The target is DddW, a dimethylsulfoniopropionate lyase from Rhodobacterales.

Its sequence is: MDIARMVTTVANADHAPLEGGTDPAFGTVCWRTLFSADRTATAGMVLGVAEFGPNGTLLPHTHTPAEFYFGLSGDGIVTIDGIAHDLRSGVALFIPGDTEHGTTAGPDGLRFLYGFPTDRFSDVEYLFTA

Our starting minibinder is: QEELEGIAKGKGLTKKQRKEARKTLREAKKSADAPAAARRYFLRMFNRLYEAGAISKKQLREWNRAAFVTDPEEIYDALKNILEAIEKQQQ

A model of the two together, with the target as the first chain:
């Protein structure tokens, strides 16, 4: 399929494979990719679901693209430019580009939707700051 | 001029807040999962100190990074050391 041609795409997080959890630079977070141009006939957005077990982490980092989070279940704290923000079901966070952020999940874990305004996840270069 | 490592006079933790922080640390020793609650408590406490002008943005970032330690025993030690530093600076 021509990646430059966008078509109606349907993804279900329940059927997306779990990724991550293998690089300690990220912490313990795992995720499920929903849209990314290397896998879906989409462009201009990356969409996925981040999943944290109890007390899980995404270690502090920056990347040039902006990002949003939207809480799905559980709870946690997202630090953005050093300021702690609660994240839980229904909460939206906008993270400006090149802004340091990290996440700690609570005792029941955390799931949130994330998105980047890029064609593919590999376009997002993570720079870990810890 | 940046506040370097200090807590501004009169803006640190109250006696009640220090008691609560120490209780939170003692509770963090009770199970493998208890350090996560202590981490969240301390991240919120650091926010309050920063918003009150008691600590600098640099201190906030440094202490937040220390709280991201993933080993439960290291989380306890990191938070205990930070609380001790806060208390020492307020004397």
């Amino acid at each position: 399929m021509d990646i430059a041609r966008m078509v109606t795409t349907v993804a279900n997080a329940d059927h997306a494979p779990l990724e991550g959890g293998t690089d300690p630079a990220f912490g313990t977070v795992c995720w499920r990719t929903l849209f990314s141009a290397d896998r879906t006939a989409t462009a201009g957005m990356v969409l996925g679901v981040a999943e944290f077990g109890p007390n899980g982490t995404l270690l502090p980092h920056t990347h040039t693209p902006a990002e949003f989070y939207f809480g799905l279940s559980g709870d946690g704290i997202v630090t953005i430019d050093g300021i702690a923000h609660d994240l839980r079901s229904g909460v939206a966070l906008f993270i400006p580009g090149d802004t340091e952020h990290g996440t700690t999940a609570g005792p029941d874990g955390l799931r949130f939707l994330y998105g980047f305004p890029t064609d593919r996840f590999s376009d997002v270069e993570y720079l870990f700051t810890a | 001029q940046e506040e370097l490592e200090g807590i501004a006079k009169g803006k640190g933790l109250t006696k009640k807040q220090r008691k609560e922080a120490r209780k939170t640390l003692r509770e963090a020793k009770k199970s493998a999962d208890a350090p996560a609650a202590a981490r969240r408590y301390f991240l919120r406490m650091f926010n309050r100190l920063y918003e009150a002008g008691a600590i600098s943005k640099k201190q906030l970032r440094e202490w937040n990074r220390a709280a991201f330690v993933t080993d439960p025993e290291e989380i306890y030690d990191a938070l205990k050391n930070i609380l001790e530093a806060i208390e020492k600076q307020q004397q």

Every structure and every effect on binding that follows comes from a computational prediction, not from an experiment.

Our first trial is Asn64Thr, in helix 4 of the binder, and predicted affinity is far higher. The starting design cannot be placed reliably on the target, whereas this variant settles with Thr64 against the target's Thr79. Plausibly, threonine's methyl group suits that strand better than a polar amide does. This becomes the reference, the design we build on and compare against.

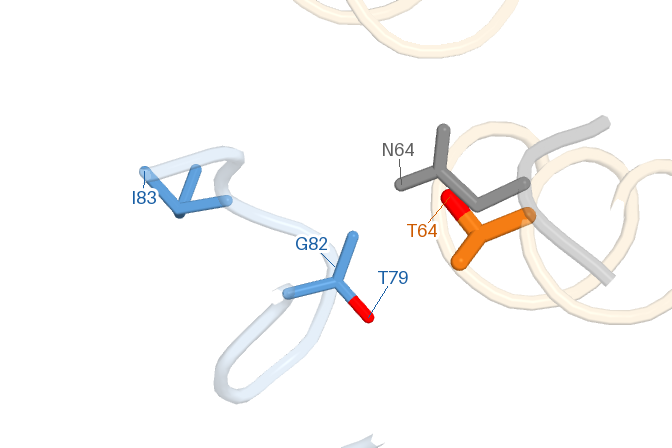
Asn64Thr, with the old side chain in gray, the new one in orange, and the target's Thr79, Gly82 and Ile83 in blue. Dashes in these pictures mark polar contacts in a single prediction; the text follows the consensus of the predictions, so the two can differ.

Next comes Phe68Tyr, which is computed to be strongly unfavorable. Phe68, also in helix 4, rests on the target's Leu59, Pro60, Thr79, Gly102 and Thr103. With tyrosine, no dependable complex emerges. The only addition is a hydroxyl, so this patch may lack either the room or a hydrogen-bond partner for it. We keep phenylalanine.

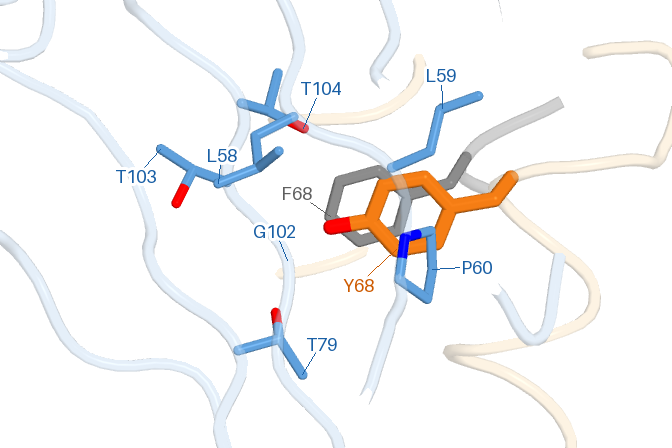
Phe68Tyr among target residues including Leu59, Pro60, Thr79, Gly102 and Thr103.

Arg39Leu and Thr64Leu, made together, are predicted to be very harmful. In the reference, Arg39 in helix 3 lies against the target's Thr104, and Thr64 against its Thr79. With both leucines, the binder's placement becomes uncertain. We cannot divide the blame between the mutations, and neither is kept.

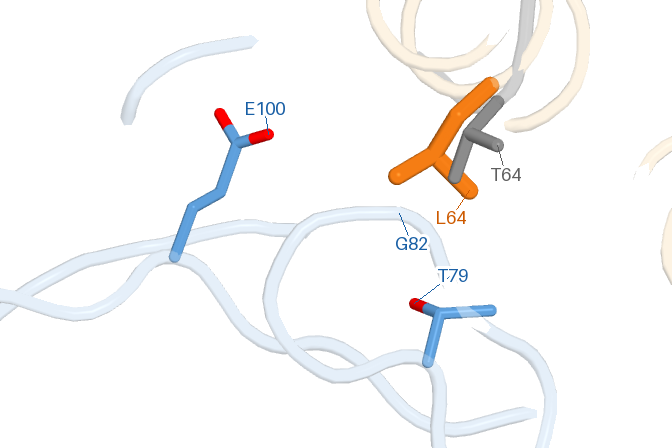
Thr64Leu beside the target's Thr79, Gly82 and Glu100.

In helix 5 we try Glu73Lys with Ile75Leu, and the pair is superior by the score. Neither position touches the target consistently, before or after, so contacts do not explain this. An effect on the binder's own fold is possible, since leucine generally suits a helix better than isoleucine, but neither mutation is tested alone. Both enter the reference.

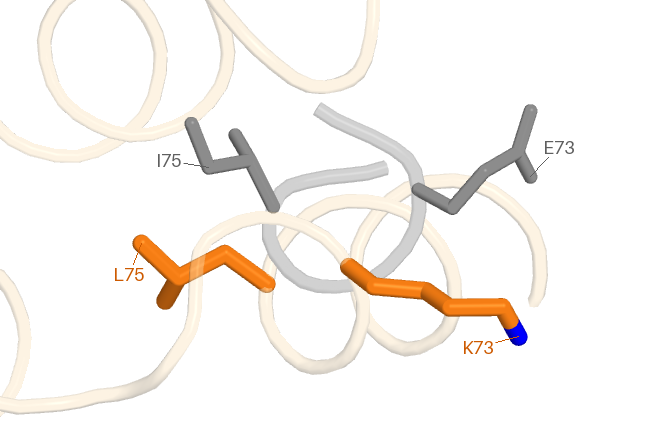
Glu73Lys and Ile75Leu, with the old binder laid onto the new pose and no target residue near enough to draw.

With Asn47Ser, predicted affinity is much lower. Asn47, in helix 3, hydrogen-bonds to the target's backbone at Gly82 and Ala84 and leans on its Ile83 and Ala84. The serine variant has no well-defined docking position. Perhaps the longer amide helps hold the binder in register here. The reference stands.

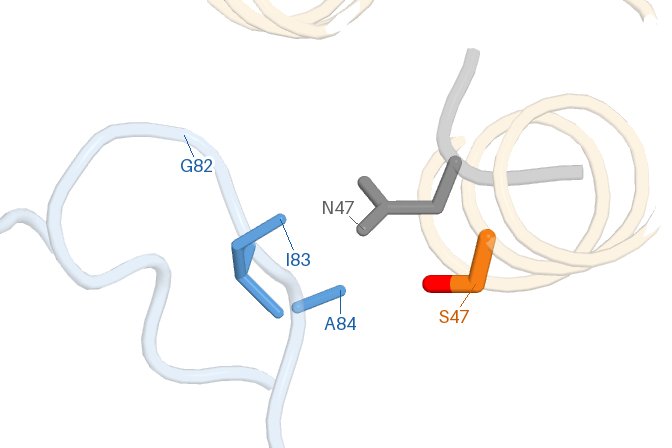
Asn47Ser, laid onto the earlier design's pose, near the target's Gly82, Ile83 and Ala84.

The next trial combines Ala36Lys with Thr64Leu and is far inferior by the score. Ala36 only grazes the target's Asn55, while Thr64 sits on its Thr79; after the mutations, the model cannot place the binder with confidence. Both variants carrying Leu64 have now behaved this way, which suggests that leucine fits poorly there, although its partner could be responsible each time. We keep neither mutation.

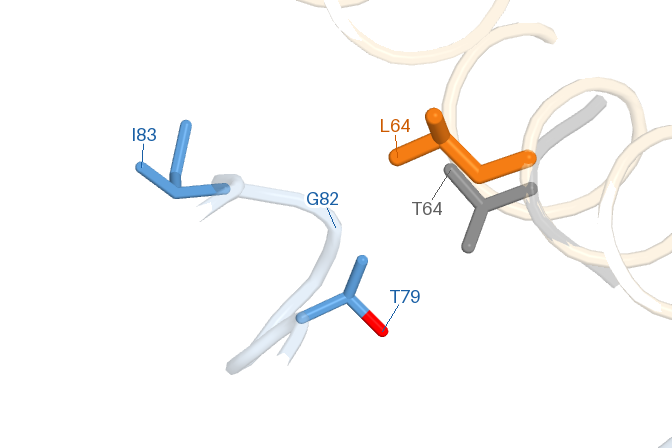
Thr64Leu, laid onto the earlier design's pose, with the target's Thr79, Gly82 and Ile83.

Now take Leu60Ala, in helix 4, which is computed to be favorable. Leucine presses on the target's Gly82, whereas alanine just brushes Gly82 and Ile83. Elsewhere, the binder's Leu43, Lys57 and Arg61 gain packing against the target's Ile77, Ile83 and Asp81, respectively, while Asn47 loses its packing against the target's Ala84 and Phe68 leaves its Leu59. The smaller side chain may let the helices settle more comfortably around this loop. Ala60 goes into the reference.

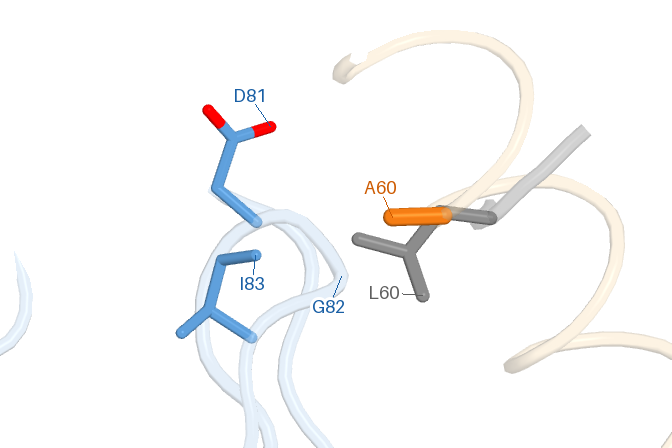
Leu60Ala facing the target's Asp81, Gly82 and Ile83.

On this new background Asn47Ser returns, and it is predicted to be harmful. Serine preserves asparagine's hydrogen bond to the target's Ala84 backbone and even packs against Ile83 and Ala84. However, the binder's Leu43 loses the target's Ile77, and Thr64 loses both its packing and its backbone hydrogen bond at the target's Gly82. The cost, smaller than before, seems to come from a shift in the surrounding interface. Asparagine stays.

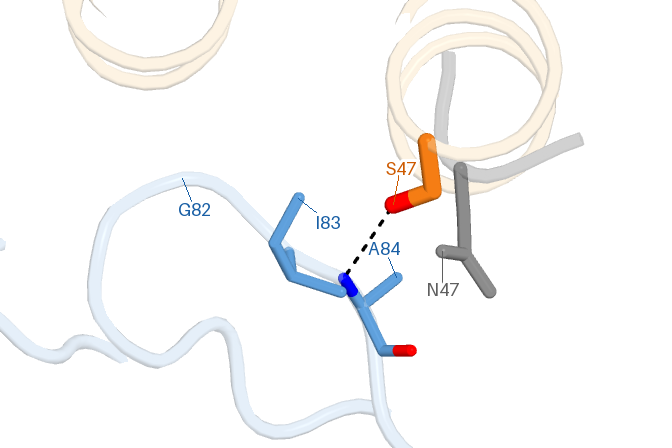
Asn47Ser alongside the target's Gly82, Ile83 and Ala84.

For Arg40Leu together with Arg61Thr, predicted affinity is far lower. Arg40 hydrogen-bonds to the target's Asn55 and Ala105 backbone and lies along its Ile77 and Gly106; leucine merely touches Gly76 and Ile77. Arg61 forms a salt bridge with the target's Asp81, which threonine trades for contact with Gly82. The backbone hydrogen bonds made by the binder's Asn47 and Thr64 also disappear, as does Leu43's contact with the target's Thr79. Losing so much polar anchoring probably matters, though we cannot say which mutation costs more. Both arginines remain.

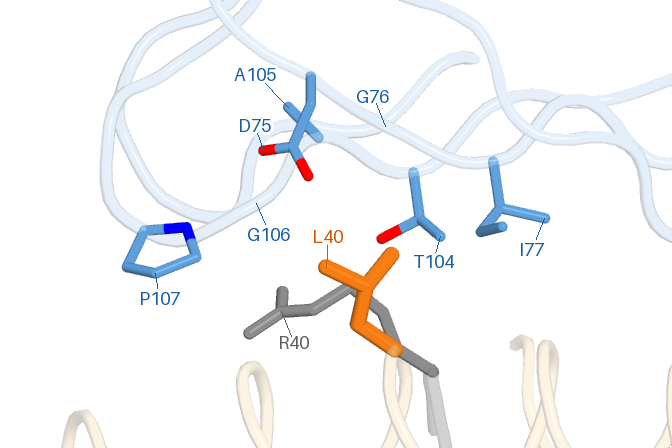
Arg40Leu with target residues including Gly76, Ile77, Ala105 and Gly106.

Another pair, Arg44His and Phe68Leu, is computed to be highly unfavorable. Arg44 rests on the target's Ile77 and makes a salt bridge with its Asp86, while Phe68 covers the target's Pro60, Thr79 and Gly102 through Thr104. The variant finds no convincing position on the target. Histidine is shorter than arginine and mostly uncharged, and leucine lacks a broad aromatic face, so either could be the cause. The reference is unchanged.

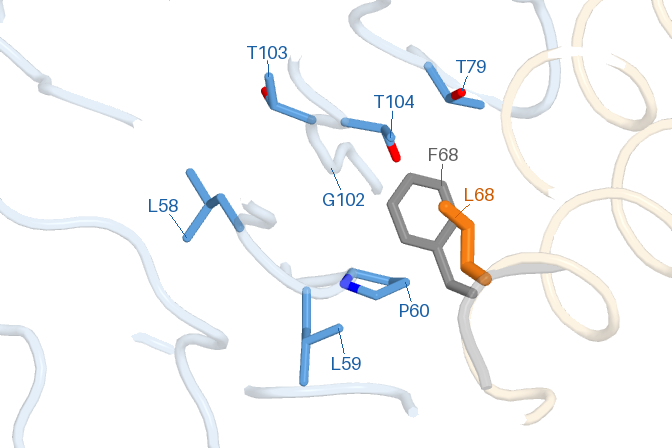
Phe68Leu amid target residues including Pro60, Thr79, Gly102, Thr103 and Thr104.

Near the start of helix 3, Asp33Gly is much inferior by the score. Aspartate hydrogen-bonds to the target's Asn55, and glycine makes no lasting contact. The binder's Thr64 also loses its packing against the target's Gly82, and the target's Leu59 now meets binder Phe68 instead of Thr70. The missing side chain might matter, or glycine's flexibility might loosen the helix. We retain Asp33.

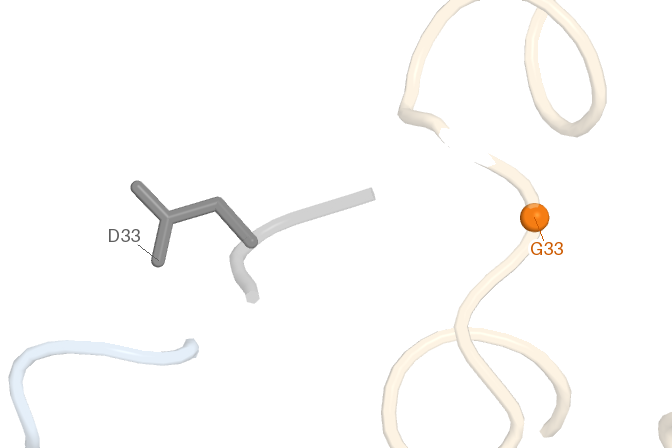
Asp33Gly, with the old binder laid onto the new pose and no target residue close enough to show.

Two residues along, Pro35Leu is predicted to be helpful. Neither side chain has a stable contact with the target, so the interface offers no direct explanation. Proline lacks a backbone amide hydrogen and restricts helical geometry, so leucine may give helix 3 a more suitable start. We carry it forward into the reference.

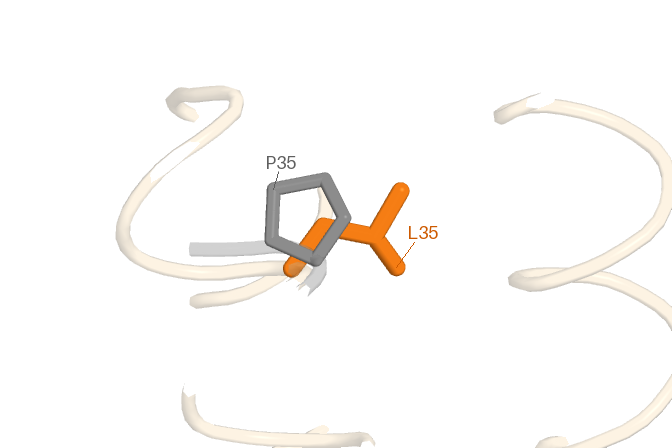
Pro35Leu in the binder, with no target residue within drawing range.

With Asp33Glu, predicted affinity is essentially unchanged. The hydrogen bond to the target's Asn55 fades to a glancing contact, and the binder's Arg40 picks up packing against the target's Thr104. That hydrogen bond may therefore be dispensable, or the new contact may make up for it. The reference keeps aspartate.

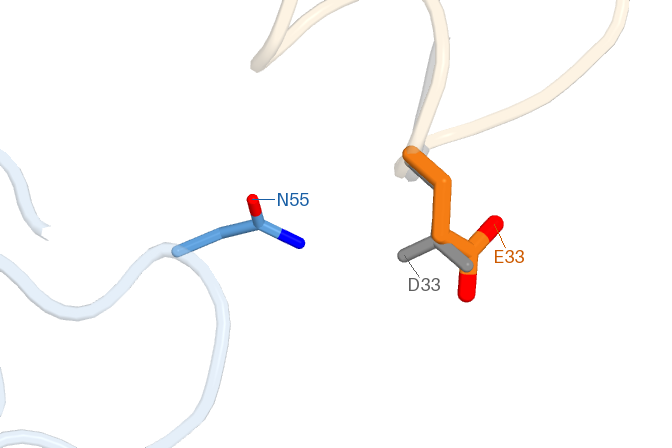
Asp33Glu next to the target's Asn55.

Ala36Ile comes next and is computed to be very unfavorable. Both side chains sit against the target's Asn55, and the binder's Arg61 even gains contact with the target's Gly82, so the contacts leave the drop unexplained. A bulky, beta-branched residue might crowd this spot or strain the helix. We stay with alanine.

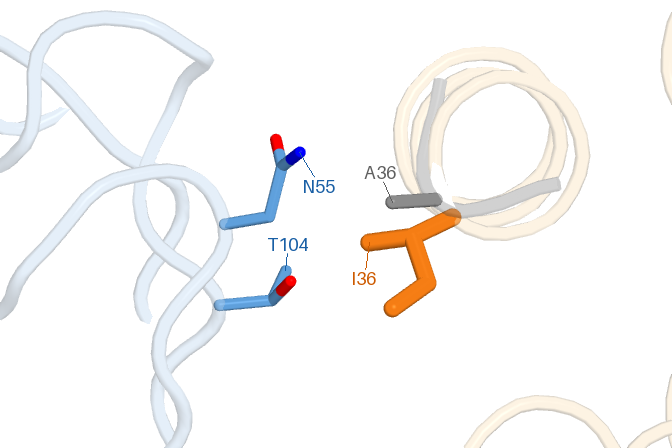
Ala36Ile with the target's Asn55 and Thr104.

One turn along the helix, Arg39Phe is predicted to be severely harmful. The ring lies on the target's Thr104, as arginine does, and the binder's Arg61 again gains the target's Gly82. No lost contact accounts for the result. Arginine's charge or flexibility may be what counts, which would also fit the earlier pair containing Arg39Leu. Arg39 is retained.

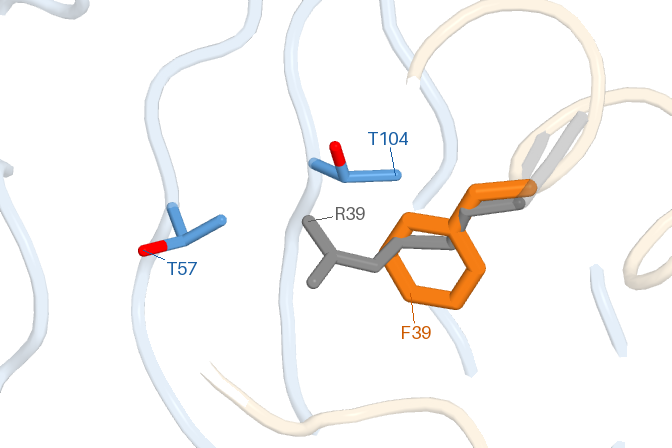
Arg39Phe near the target's Thr57 and Thr104.

Asp33Thr is computed to be about neutral. Threonine only skims the target's Asn55, where aspartate makes a hydrogen bond. Since glutamate and threonine both give up that bond harmlessly, the glycine result more likely reflects backbone flexibility or the absence of any side chain. The reference stays as it is.

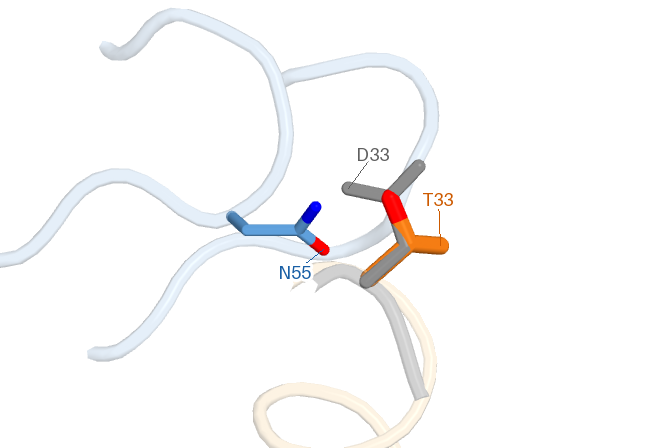
Asp33Thr beside the target's Asn55.

The best design of the series therefore carries Pro35Leu, Leu60Ala, Asn64Thr, Glu73Lys and Ile75Leu, and its predicted affinity is far higher than that of the start, with a confidently modelled interface.

Its sequence is: QEELEGIAKGKGLTKKQRKEARKTLREAKKSADALAAARRYFLRMFNRLYEAGAISKKQAREWTRAAFVTDPKELYDALKNILEAIEKQQQ

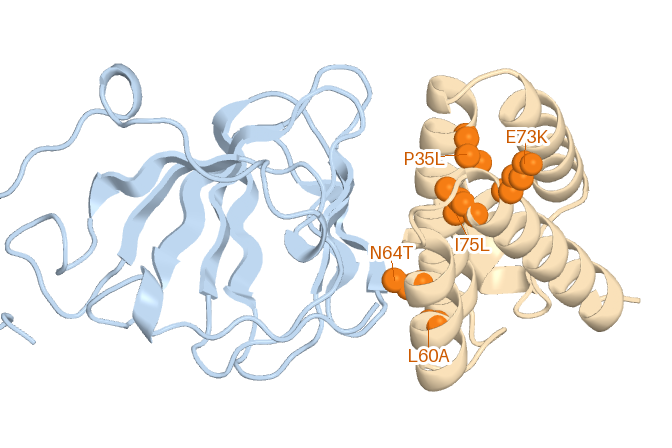
The whole final complex, with the target in pale blue, the binder in pale orange, and side chains that differ from the start as orange spheres.

So what does this target want? The predictions favor an interface carried by binder helices 3 and 4. On helix 4, they favor a compact threonine at 64, meeting the target's Thr79 and Gly82 backbone, and phenylalanine at 68, over the target patch around Pro60 and Gly102. On helix 3, they favor asparagine at 47 for the target's Ala84 backbone and arginine at 39 against its Thr104, while Leu43 covers its Ile77 and Thr79.

Long, positively charged side chains surround this center. Binder Arg40 hydrogen-bonds to the target's Asn55 and Ala105, Arg44 pairs with its Asp86, Lys57 and Arg61 with its Asp81, and Arg65 with its Glu100, though none of these is tested alone. Alanine is preferred to the larger residues tried at binder positions 36 and 60. Away from the interface, the predictions favor Leu35, and Lys73 with Leu75 as a pair, while position 33 accepts aspartate, glutamate or threonine.

What the predictions advise against in the binder is glycine at 33, isoleucine at 36, phenylalanine at 39, serine at 47 and tyrosine at 68. On the weaker evidence of paired mutations, they also discourage leucine at 64 or 68 and giving up the arginines at 40, 44 and 61.